# Tuning a minibinder against a SpoOB helical domain

The target is a SpoOB alpha-helical domain-containing protein from Macrococcus.

Target sequence: MHNVETYMKTKHDLANQLQLLDAYFTLGQQDKAERLSKNIIAKFRDEQQFLKLNCPKSIQYYVDTTLDERLFEWSFEIELLTSAIGNYDEILKAFIQTCIMDYKNRVDTKSLVTISLFETDDEIECIFALTGNIKDTSDVLSSCTIVNDEIIEYKLEIRK

Starting binder: MDVEEFVEFKEFFLEFLEALLKLDPKNPRKKIKALIQFLTSGDKFSPEDFKEFVEEIEEEDEED

Structure prediction before any mutation:
Amino acid sequence: MHNVETYMKTKHDLANQLQLLDAYFTLGQQDKAERLSKNIIAKFRDEQQFLKLNCPKSIQYYVDTTLDERLFEWSFEIELLTSAIGNYDEILKAFIQTCIMDYKNRVDTKSLVTISLFETDDEIECIFALTGNIKDTSDVLSSCTIVNDEIIEYKLEIRK
Amino acid sequence: MDVEEFVEFKEFFLEFLEALLKLDPKNPRKKIKALIQFLTSGDKFSPEDFKEFVEEIEEEDEED
Repeated sequence: MHNVETYMKTKHDLANQLQLLDAYFTLGQQDKAERLSKNIIAKFRDEQQFLKLNCPKSIQYYVDTTLDERLFEWSFEIELLTSAIGNYDEILKAFIQTCIMDYKNRVDTKSLVTISLFETDDEIECIFALTGNIKDTSDVLSSCTIVNDEIIEYKLEIRK
Repeated sequence: MDVEEFVEFKEFFLEFLEALLKLDPKNPRKKIKALIQFLTSGDKFSPEDFKEFVEEIEEEDEED
């Protein structure tokens, strides 16, 4: 049984981008059309890097959250060296969930959240950032590395 | 929500967009309009329905 709501969200988002792309081609704005098409493709590629991780719990949370919470646009920056992150899926999911629950209280308008995963020989660094018009910067979590009225950033370091 | 269905659906969209832009990077308008029409039809569909649509579009392009 497929989830019609999931397909309708993807349909709506993609149709809007394709309509803009079509408009650029119709108006002869080739450079804008090319830039938009590369951005659409890059966004899908970045998301696929996250979706292909051996992190079923974190991925399930992302999928469920993107359907239920329309306040956030998600972006991904995955620069991992190995599949080691799969051993920490439960920790990663808990971090993402904690950050999202905190971020919900700080914005009223659609805002960007970015998951960044970096790996060295000894550690995996997880950064989850909120970018937008942040109305409440008080009482941030202890994992906070940046806080101002445009961005909050939380960091988790996993020792391998 | 079925995560595998979600991932498969997004993967097919990516593959189609990459193929579309490679075939006619300057003016893929006919295919873009066809895709917009498919996406806005309001009908329920599955990743398999989309894959069949993509295959039909690719066959038309080969005839041209």

The 64-residue binder has three helices. The first lies across the target's Tyr7, Ile41, Phe44 and Leu51, with binder Lys10 and Glu18 forming salt bridges to target Glu47 and Arg45. The second follows the target helix from Lys11 to Thr26. All structures and binding changes here are computational predictions, not observations.

Each round changes the best binder so far, the template, and is compared with it.

## The central helix contacts

Round 1 changes phenylalanine 12 to leucine and phenylalanine 13 to tyrosine. Phe12 has no steady contact, while Phe13 touches target Leu14 and Phe44. The predicted consequence is strengthened binding, and this becomes the template. Tyr13 keeps only Phe44. Its hydroxyl adds hydrogen-bonding capacity, but neither change can be credited alone.

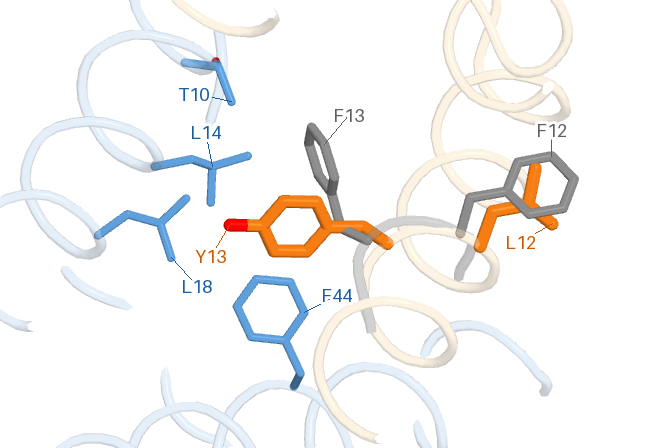
Phenylalanine 13 to tyrosine and phenylalanine 12 to leucine near target Leu14 and Phe44, with old side chains gray, new ones orange and target residues blue. Throughout, dashed lines are the polar contacts of just the one model drawn; the text counts only contacts that most of the models share.

Round 2 changes isoleucine 36, which rests against target Leu18 and Gln19, to alanine. This leaves a weaker binder in the model and is dropped. Ala36 reaches only Leu18, so a methyl group probably covers too little of this surface.

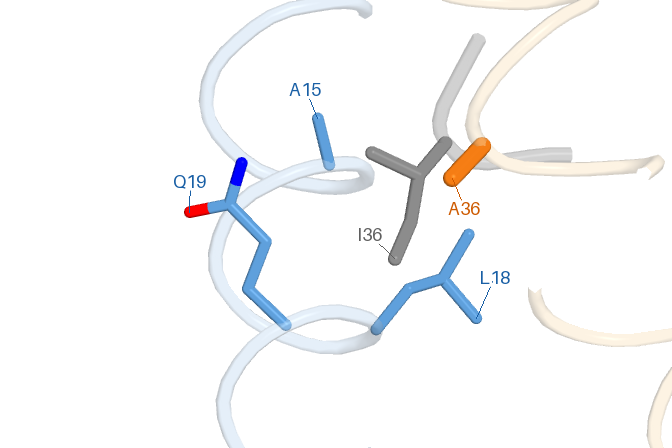
Isoleucine 36 to alanine, near target Ala15, Leu18 and Gln19.

## The N-terminal end and the hydrophobic face

Round 3 changes valine 3 to leucine, leucine 21 to glutamate and proline 47 to isoleucine. Val3 touches target Gln60 and Val63, binder Leu21 meets target Leu21, Ser37 and Ile41, and Pro47 has no steady partner. With these changes, the binder's predicted hold tightens, and all are kept. Leu3 spans target Pro56, Ile59 and Gln60, Glu21 retains Ile41, and Ile47 stays off the interface. Leucine's longer reach may help, though it is not isolated.

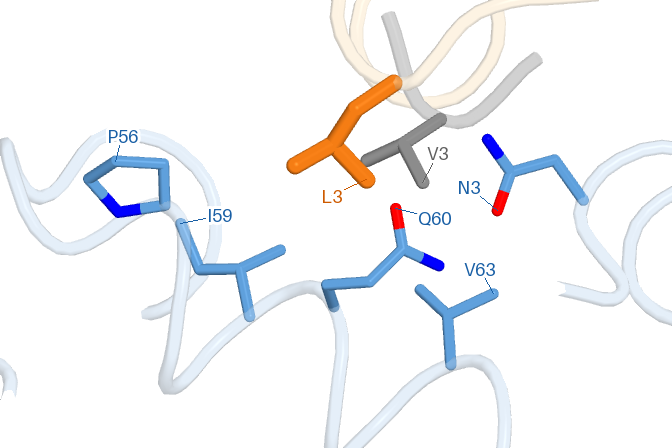
Valine 3 to leucine, near target Pro56, Ile59, Gln60 and Val63.

Round 4 changes aspartate 2 to tyrosine, leucine 3 to tyrosine and leucine 35 to histidine. Asp2 grazes target Asn3, Leu3 occupies the patch around target Ile59, and Leu35 touches target Leu18. The consequence is greatly weakened predicted binding, so the template stays. No reliable complex emerges. Bulky, partly polar rings may suit the two leucine sites poorly.

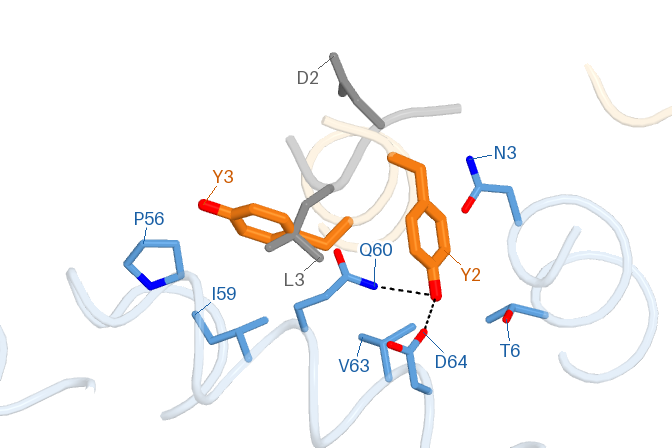
Leucine 3 and aspartate 2 to tyrosine, near target Asn3, Pro56, Ile59 and Gln60.

Round 5 changes phenylalanine 6 to methionine, leucine 35 to tyrosine and leucine 39 to serine. Phe6 touches target Thr6, Tyr7 and Val63, Leu35 meets target Leu18, and Leu39 covers target Lys11, Leu14 and Ala15. The set leaves a far weaker predicted binder and is discarded. Met6 trades Thr6 and Tyr7 for target Asn3, and Ser39 keeps only Lys11. Tyr35 gains contacts, including a hydrogen bond to that lysine's backbone, but these plausibly fail to repay the lost hydrophobic cover.

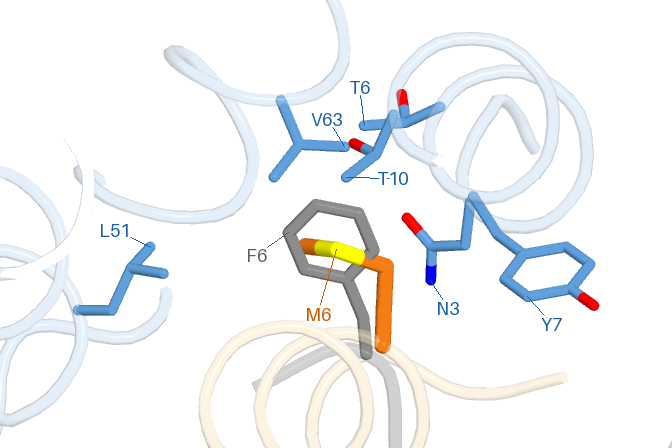
Phenylalanine 6 to methionine, near target Asn3, Thr6, Tyr7 and Val63.

Round 6 changes phenylalanine 9 to isoleucine, leucine 17 to phenylalanine and glutamate 18 to tryptophan. Phe9 touches target Tyr7, Leu17 meets target Leu14 and Phe44, and Glu18 pairs with target Arg45. With these present, the modelled hold loosens sharply, and they are dropped. The binder cannot be placed with confidence. Tryptophan cannot form the salt bridge, and the new rings may crowd the interface.

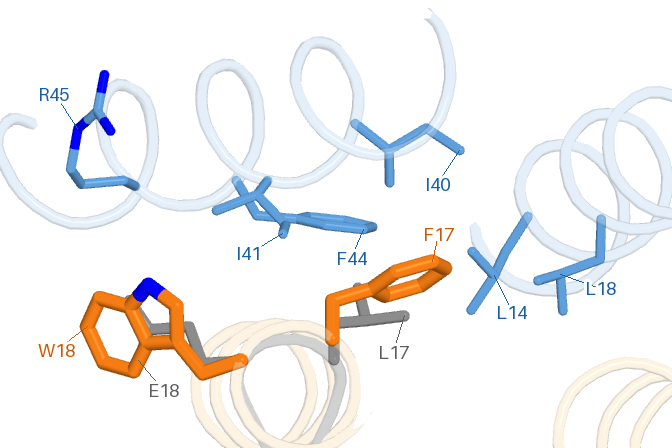
Leucine 17 to phenylalanine and glutamate 18 to tryptophan, near target Ile41, Phe44 and Arg45.

Round 7 changes leucine 17, still against target Leu14 and Phe44, to methionine. The computed consequence is weakened binding, so leucine stays. Met17 shifts to target Leu18 and Ile41, suggesting that its flexible chain settles less reliably against Phe44.

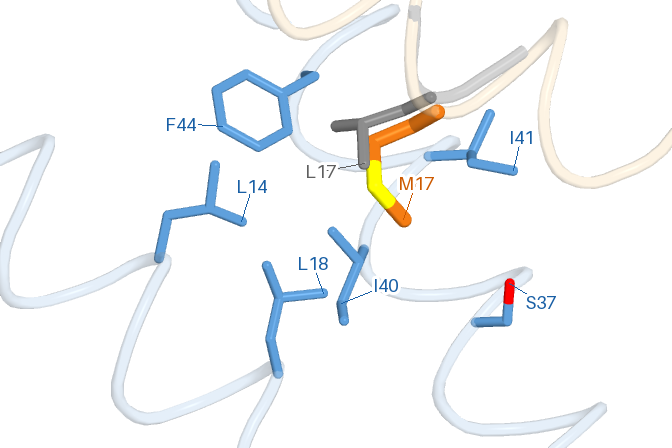
Leucine 17 to methionine, near target Leu14, Leu18, Ile41 and Phe44.

Round 8 changes phenylalanine 6, which contacts target Thr6, Tyr7 and Val63, to asparagine. This leaves a much weaker predicted binder and is discarded. The model finds no dependable docking arrangement. A small polar amide probably cannot replace the ring's broad nonpolar surface, making Phe6 a likely anchor.

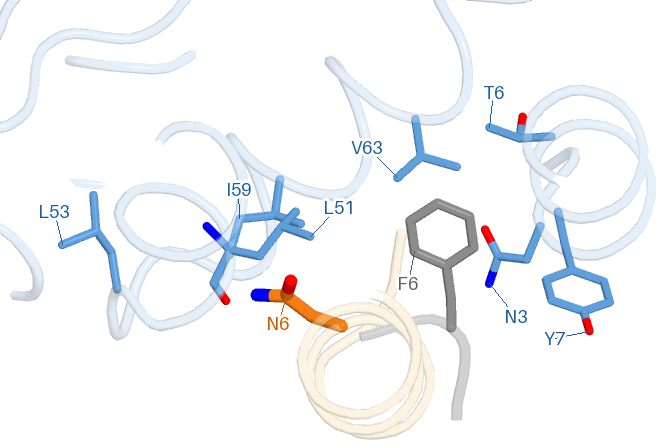
Phenylalanine 6 to asparagine, laid onto the earlier design's pose, near target Thr6, Tyr7 and Val63.

## A connecting loop and the first helix

Round 9 changes proline 25, a loop residue without steady target contact, to alanine. With alanine present, the predicted hold tightens, giving a new template. Ala25 has no partner either, but binder Tyr13 gains target Leu14 and binder Leu17 gains target Ile41, while binder Ile32 loses target Phe25. A freer loop may let the helices settle differently.

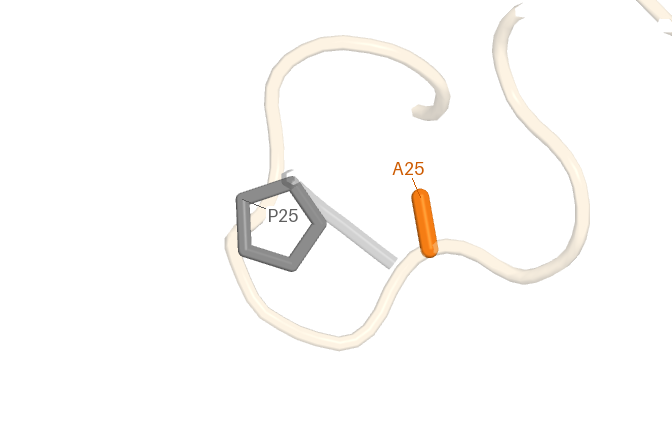
Proline 25 to alanine, with the old binder laid onto the new pose and no target residue close enough to draw.

Round 10 changes aspartate 2 to threonine and phenylalanine 9 to valine. Asp2 brushes target Asn3, and Phe9 touches target Tyr7. The predicted consequence is strengthened binding, and both carry forward. The new residues keep those partners, and binder Glu11 gains target Lys52. A compact side chain seems sufficient beside Tyr7, though the credit cannot be divided.

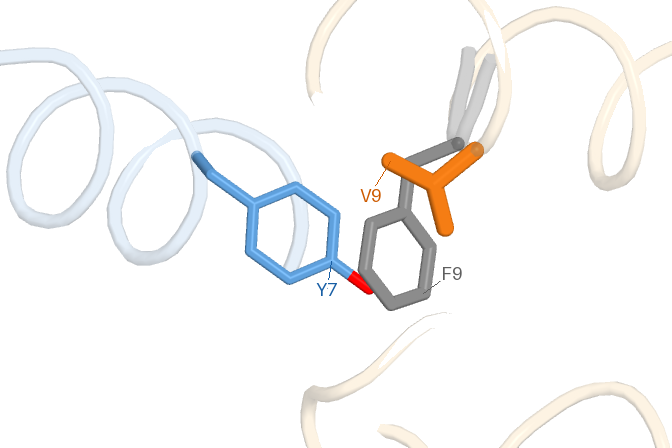
Phenylalanine 9 to valine, beside target Tyr7.

Round 11 changes leucine 17 to methionine and aspartate 61 to alanine. Leu17 now touches target Ile41 and Phe44, while Asp61 has no steady contact. The pair leaves a far weaker binder in the model and is dropped. Met17 exchanges Phe44 for target Leu18 and Ile40, and binder Glu11 loses its salt bridge to target Lys52. These losses may contribute, but Ala61, still off the interface, could also matter.

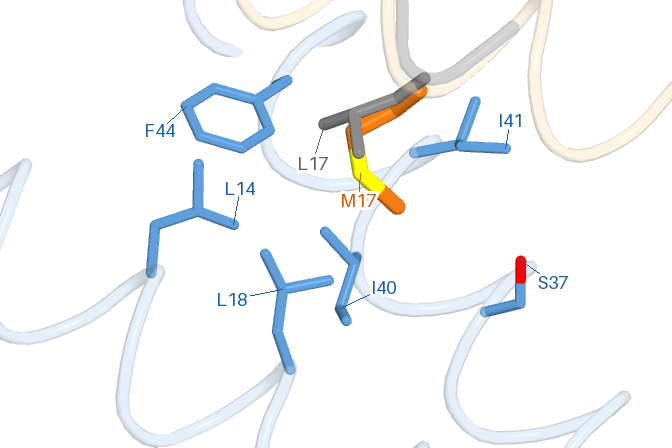
Leucine 17 to methionine, near target Leu18, Ile40, Ile41 and Phe44.

## Nonpolar sites along both helices

Round 12 changes leucine 3 to phenylalanine, leucine 35 to tyrosine and leucine 39 to lysine. Their target partners are, respectively, the Ile59 patch, Leu18, and the stretch of Lys11, Leu14 and Ala15. With these changes, the predicted hold loosens greatly, and the template stays. No trustworthy complex forms. The rings may be too large, and Lys39 would bring positive charge near target Lys11.

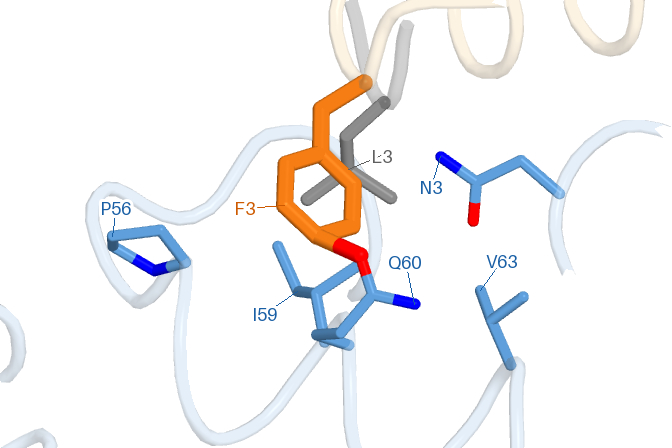
Leucine 3 to phenylalanine, near target Pro56, Ile59 and Gln60.

Round 13 changes valine 7 to isoleucine and leucine 17 to methionine. Val7 touches target Leu51 and makes a backbone hydrogen bond with target Gln48, while Leu17 meets target Ile41 and Phe44. The modelled consequence is weakened binding, so neither is kept. Ile7 preserves valine's contacts, but Met17 trades Phe44 for target Leu18, and binder Leu3 slips off target Pro56 and Gln60. Either loss could contribute.

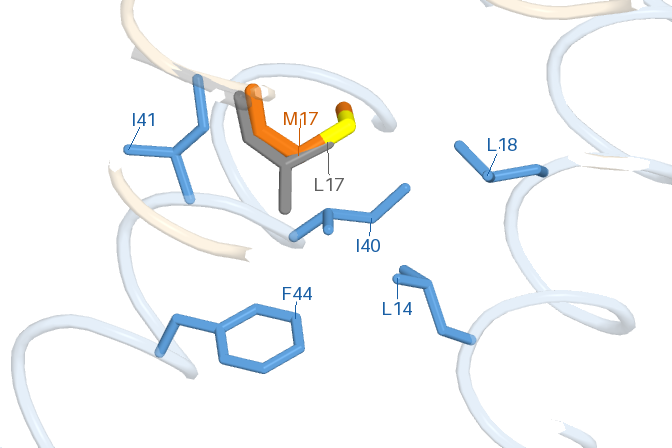
Leucine 17 to methionine, near target Leu14, Leu18, Ile41 and Phe44.

Round 14 changes valine 7 to isoleucine and serine 41 to glycine. Val7 sits by target Gln48 and Leu51, and Ser41 skims target Lys11. This leaves a predicted binder about as good as the template, which stays. Ile7 keeps both partners, while Gly41 has none, suggesting that serine's faint contact contributes little.

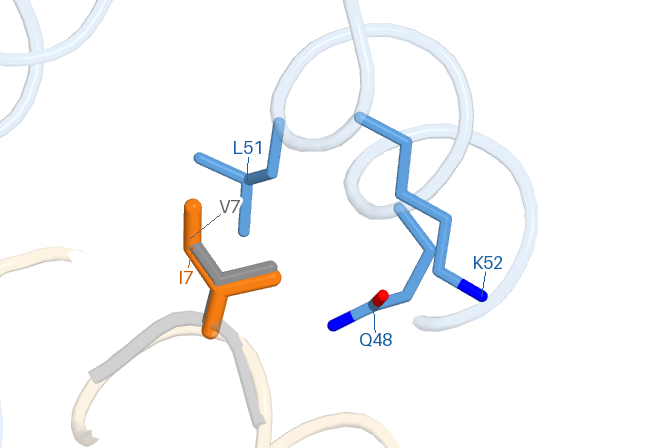
Valine 7 to isoleucine, near target Gln48, Leu51 and Lys52.

Round 15 changes only valine 7, beside target Gln48 and Leu51, to isoleucine. With isoleucine present, the computed hold stays about the same, and valine is retained. The partners are unchanged, so the extra carbon appears tolerated without adding anything useful.

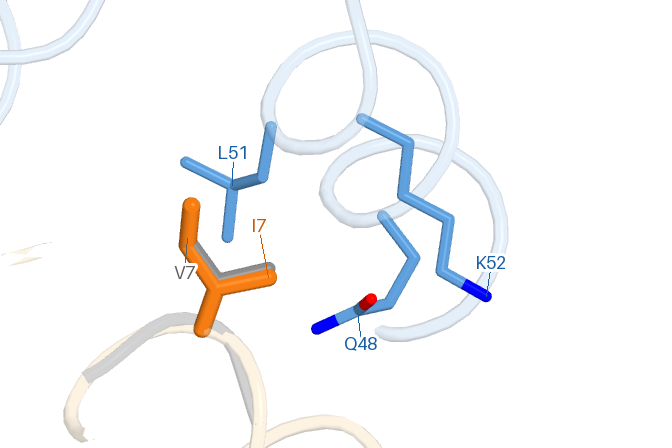
Valine 7 to isoleucine, with target Gln48, Leu51 and Lys52.

Round 16 changes leucine 39, which covers target Lys11, Leu14 and Ala15, to phenylalanine. The consequence is greatly weakened predicted binding, so leucine remains. Phe39 keeps those partners and adds target Leu18, so its contacts do not explain the decline. The rigid ring may simply be the wrong shape.

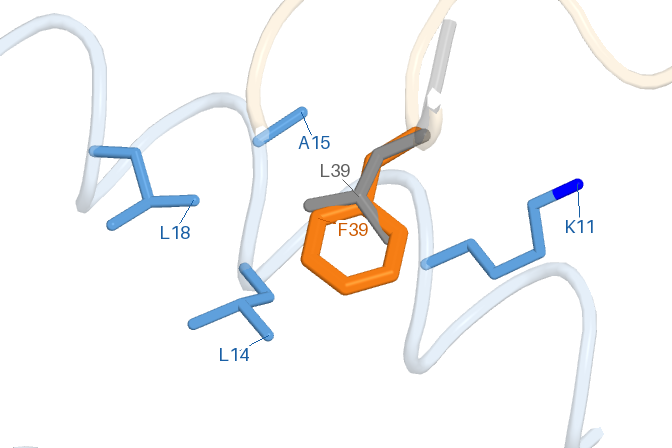
Leucine 39 to phenylalanine, near target Lys11, Leu14, Ala15 and Leu18.

Round 17 changes valine 9 to phenylalanine and proline 28 to alanine. Val9 touches target Tyr7, and Pro28 now has no steady partner. The pair leaves a much weaker predicted binder and is discarded. Phe9 adds target Leu14 and Ala28 touches nothing steadily, while binder Met1, Leu3 and Phe6 each lose contact with part of the target. The ring may shift the first helix, or proline may have helped start the second.

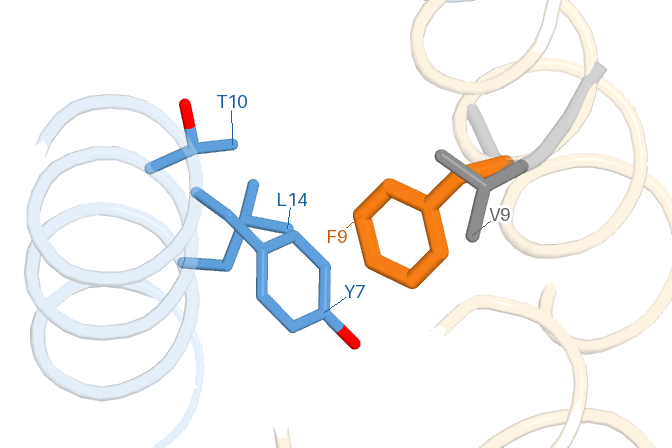
Valine 9 to phenylalanine, near target Tyr7, Thr10 and Leu14.

Round 18 changes leucine 17, against target Ile41 and Phe44, to methionine on the current template. With methionine present, the predicted hold is about unchanged, and the template stays. Here Met17 keeps both partners and adds target Leu14 and Ile40. Methionine lost Phe44 in its weaker rounds, so it may match leucine only when it retains that contact.

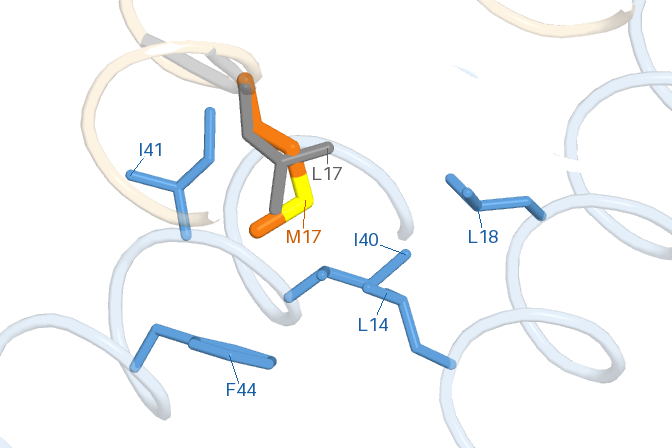
Leucine 17 to methionine, near target Leu14, Ile40, Ile41 and Phe44.

## The whole interface

The best design is the round 10 template, carrying the changes of rounds 1, 3, 9 and 10. It is predicted to bind far better than the start, with a confidently modelled interface.

Final binder: MTLEEFVEVKELYLEFLEALEKLDAKNPRKKIKALIQFLTSGDKFSIEDFKEFVEEIEEEDEED

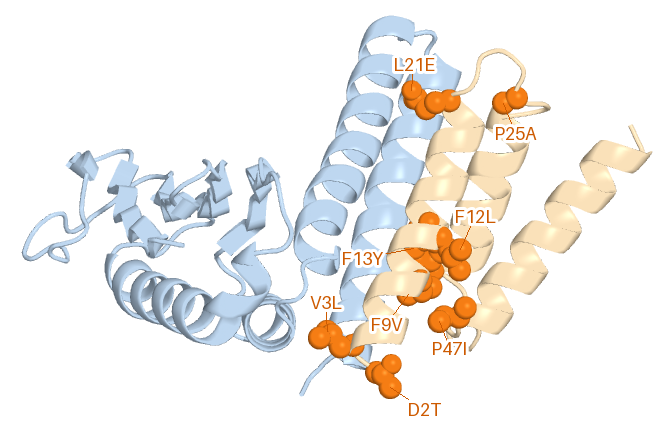
The final complex, with the target pale blue, the binder pale orange and side chains that differ from the start as orange spheres.

The predictions favor well-fitted nonpolar side chains along two binder helices. On the first, Phe6 supplies a ring against target Thr6, Tyr7 and Val63, Leu3 covers the target's Ile59 patch, and valine or isoleucine at 7 meets target Leu51. Binder Val9 suffices beside target Tyr7, while Tyr13, Leu14 and Leu17 gather around target Phe44. On the second, Leu35, Ile36 and Leu39 provide medium-sized aliphatic cover for the target's Lys11 to Gln19 stretch.

Polar pairs frame this face in the model. Binder Lys10, Glu11, Glu18 and Arg29 form salt bridges with target Glu47, Lys52, Arg45 and Asp22, respectively. Binder Tyr13 and Glu21 hydrogen-bond to target Tyr7 and Ser37, though none of these links is tested alone.

The predictions disfavor asparagine at binder position 6, alanine at 36 and phenylalanine at 39, and methionine at 17 offers no gain. Rings at 3, 17 and 35, and polar residues at 39, are suspect, but only from combined changes. Against this target, the predictions favor a side chain that fits its site over one that merely touches more.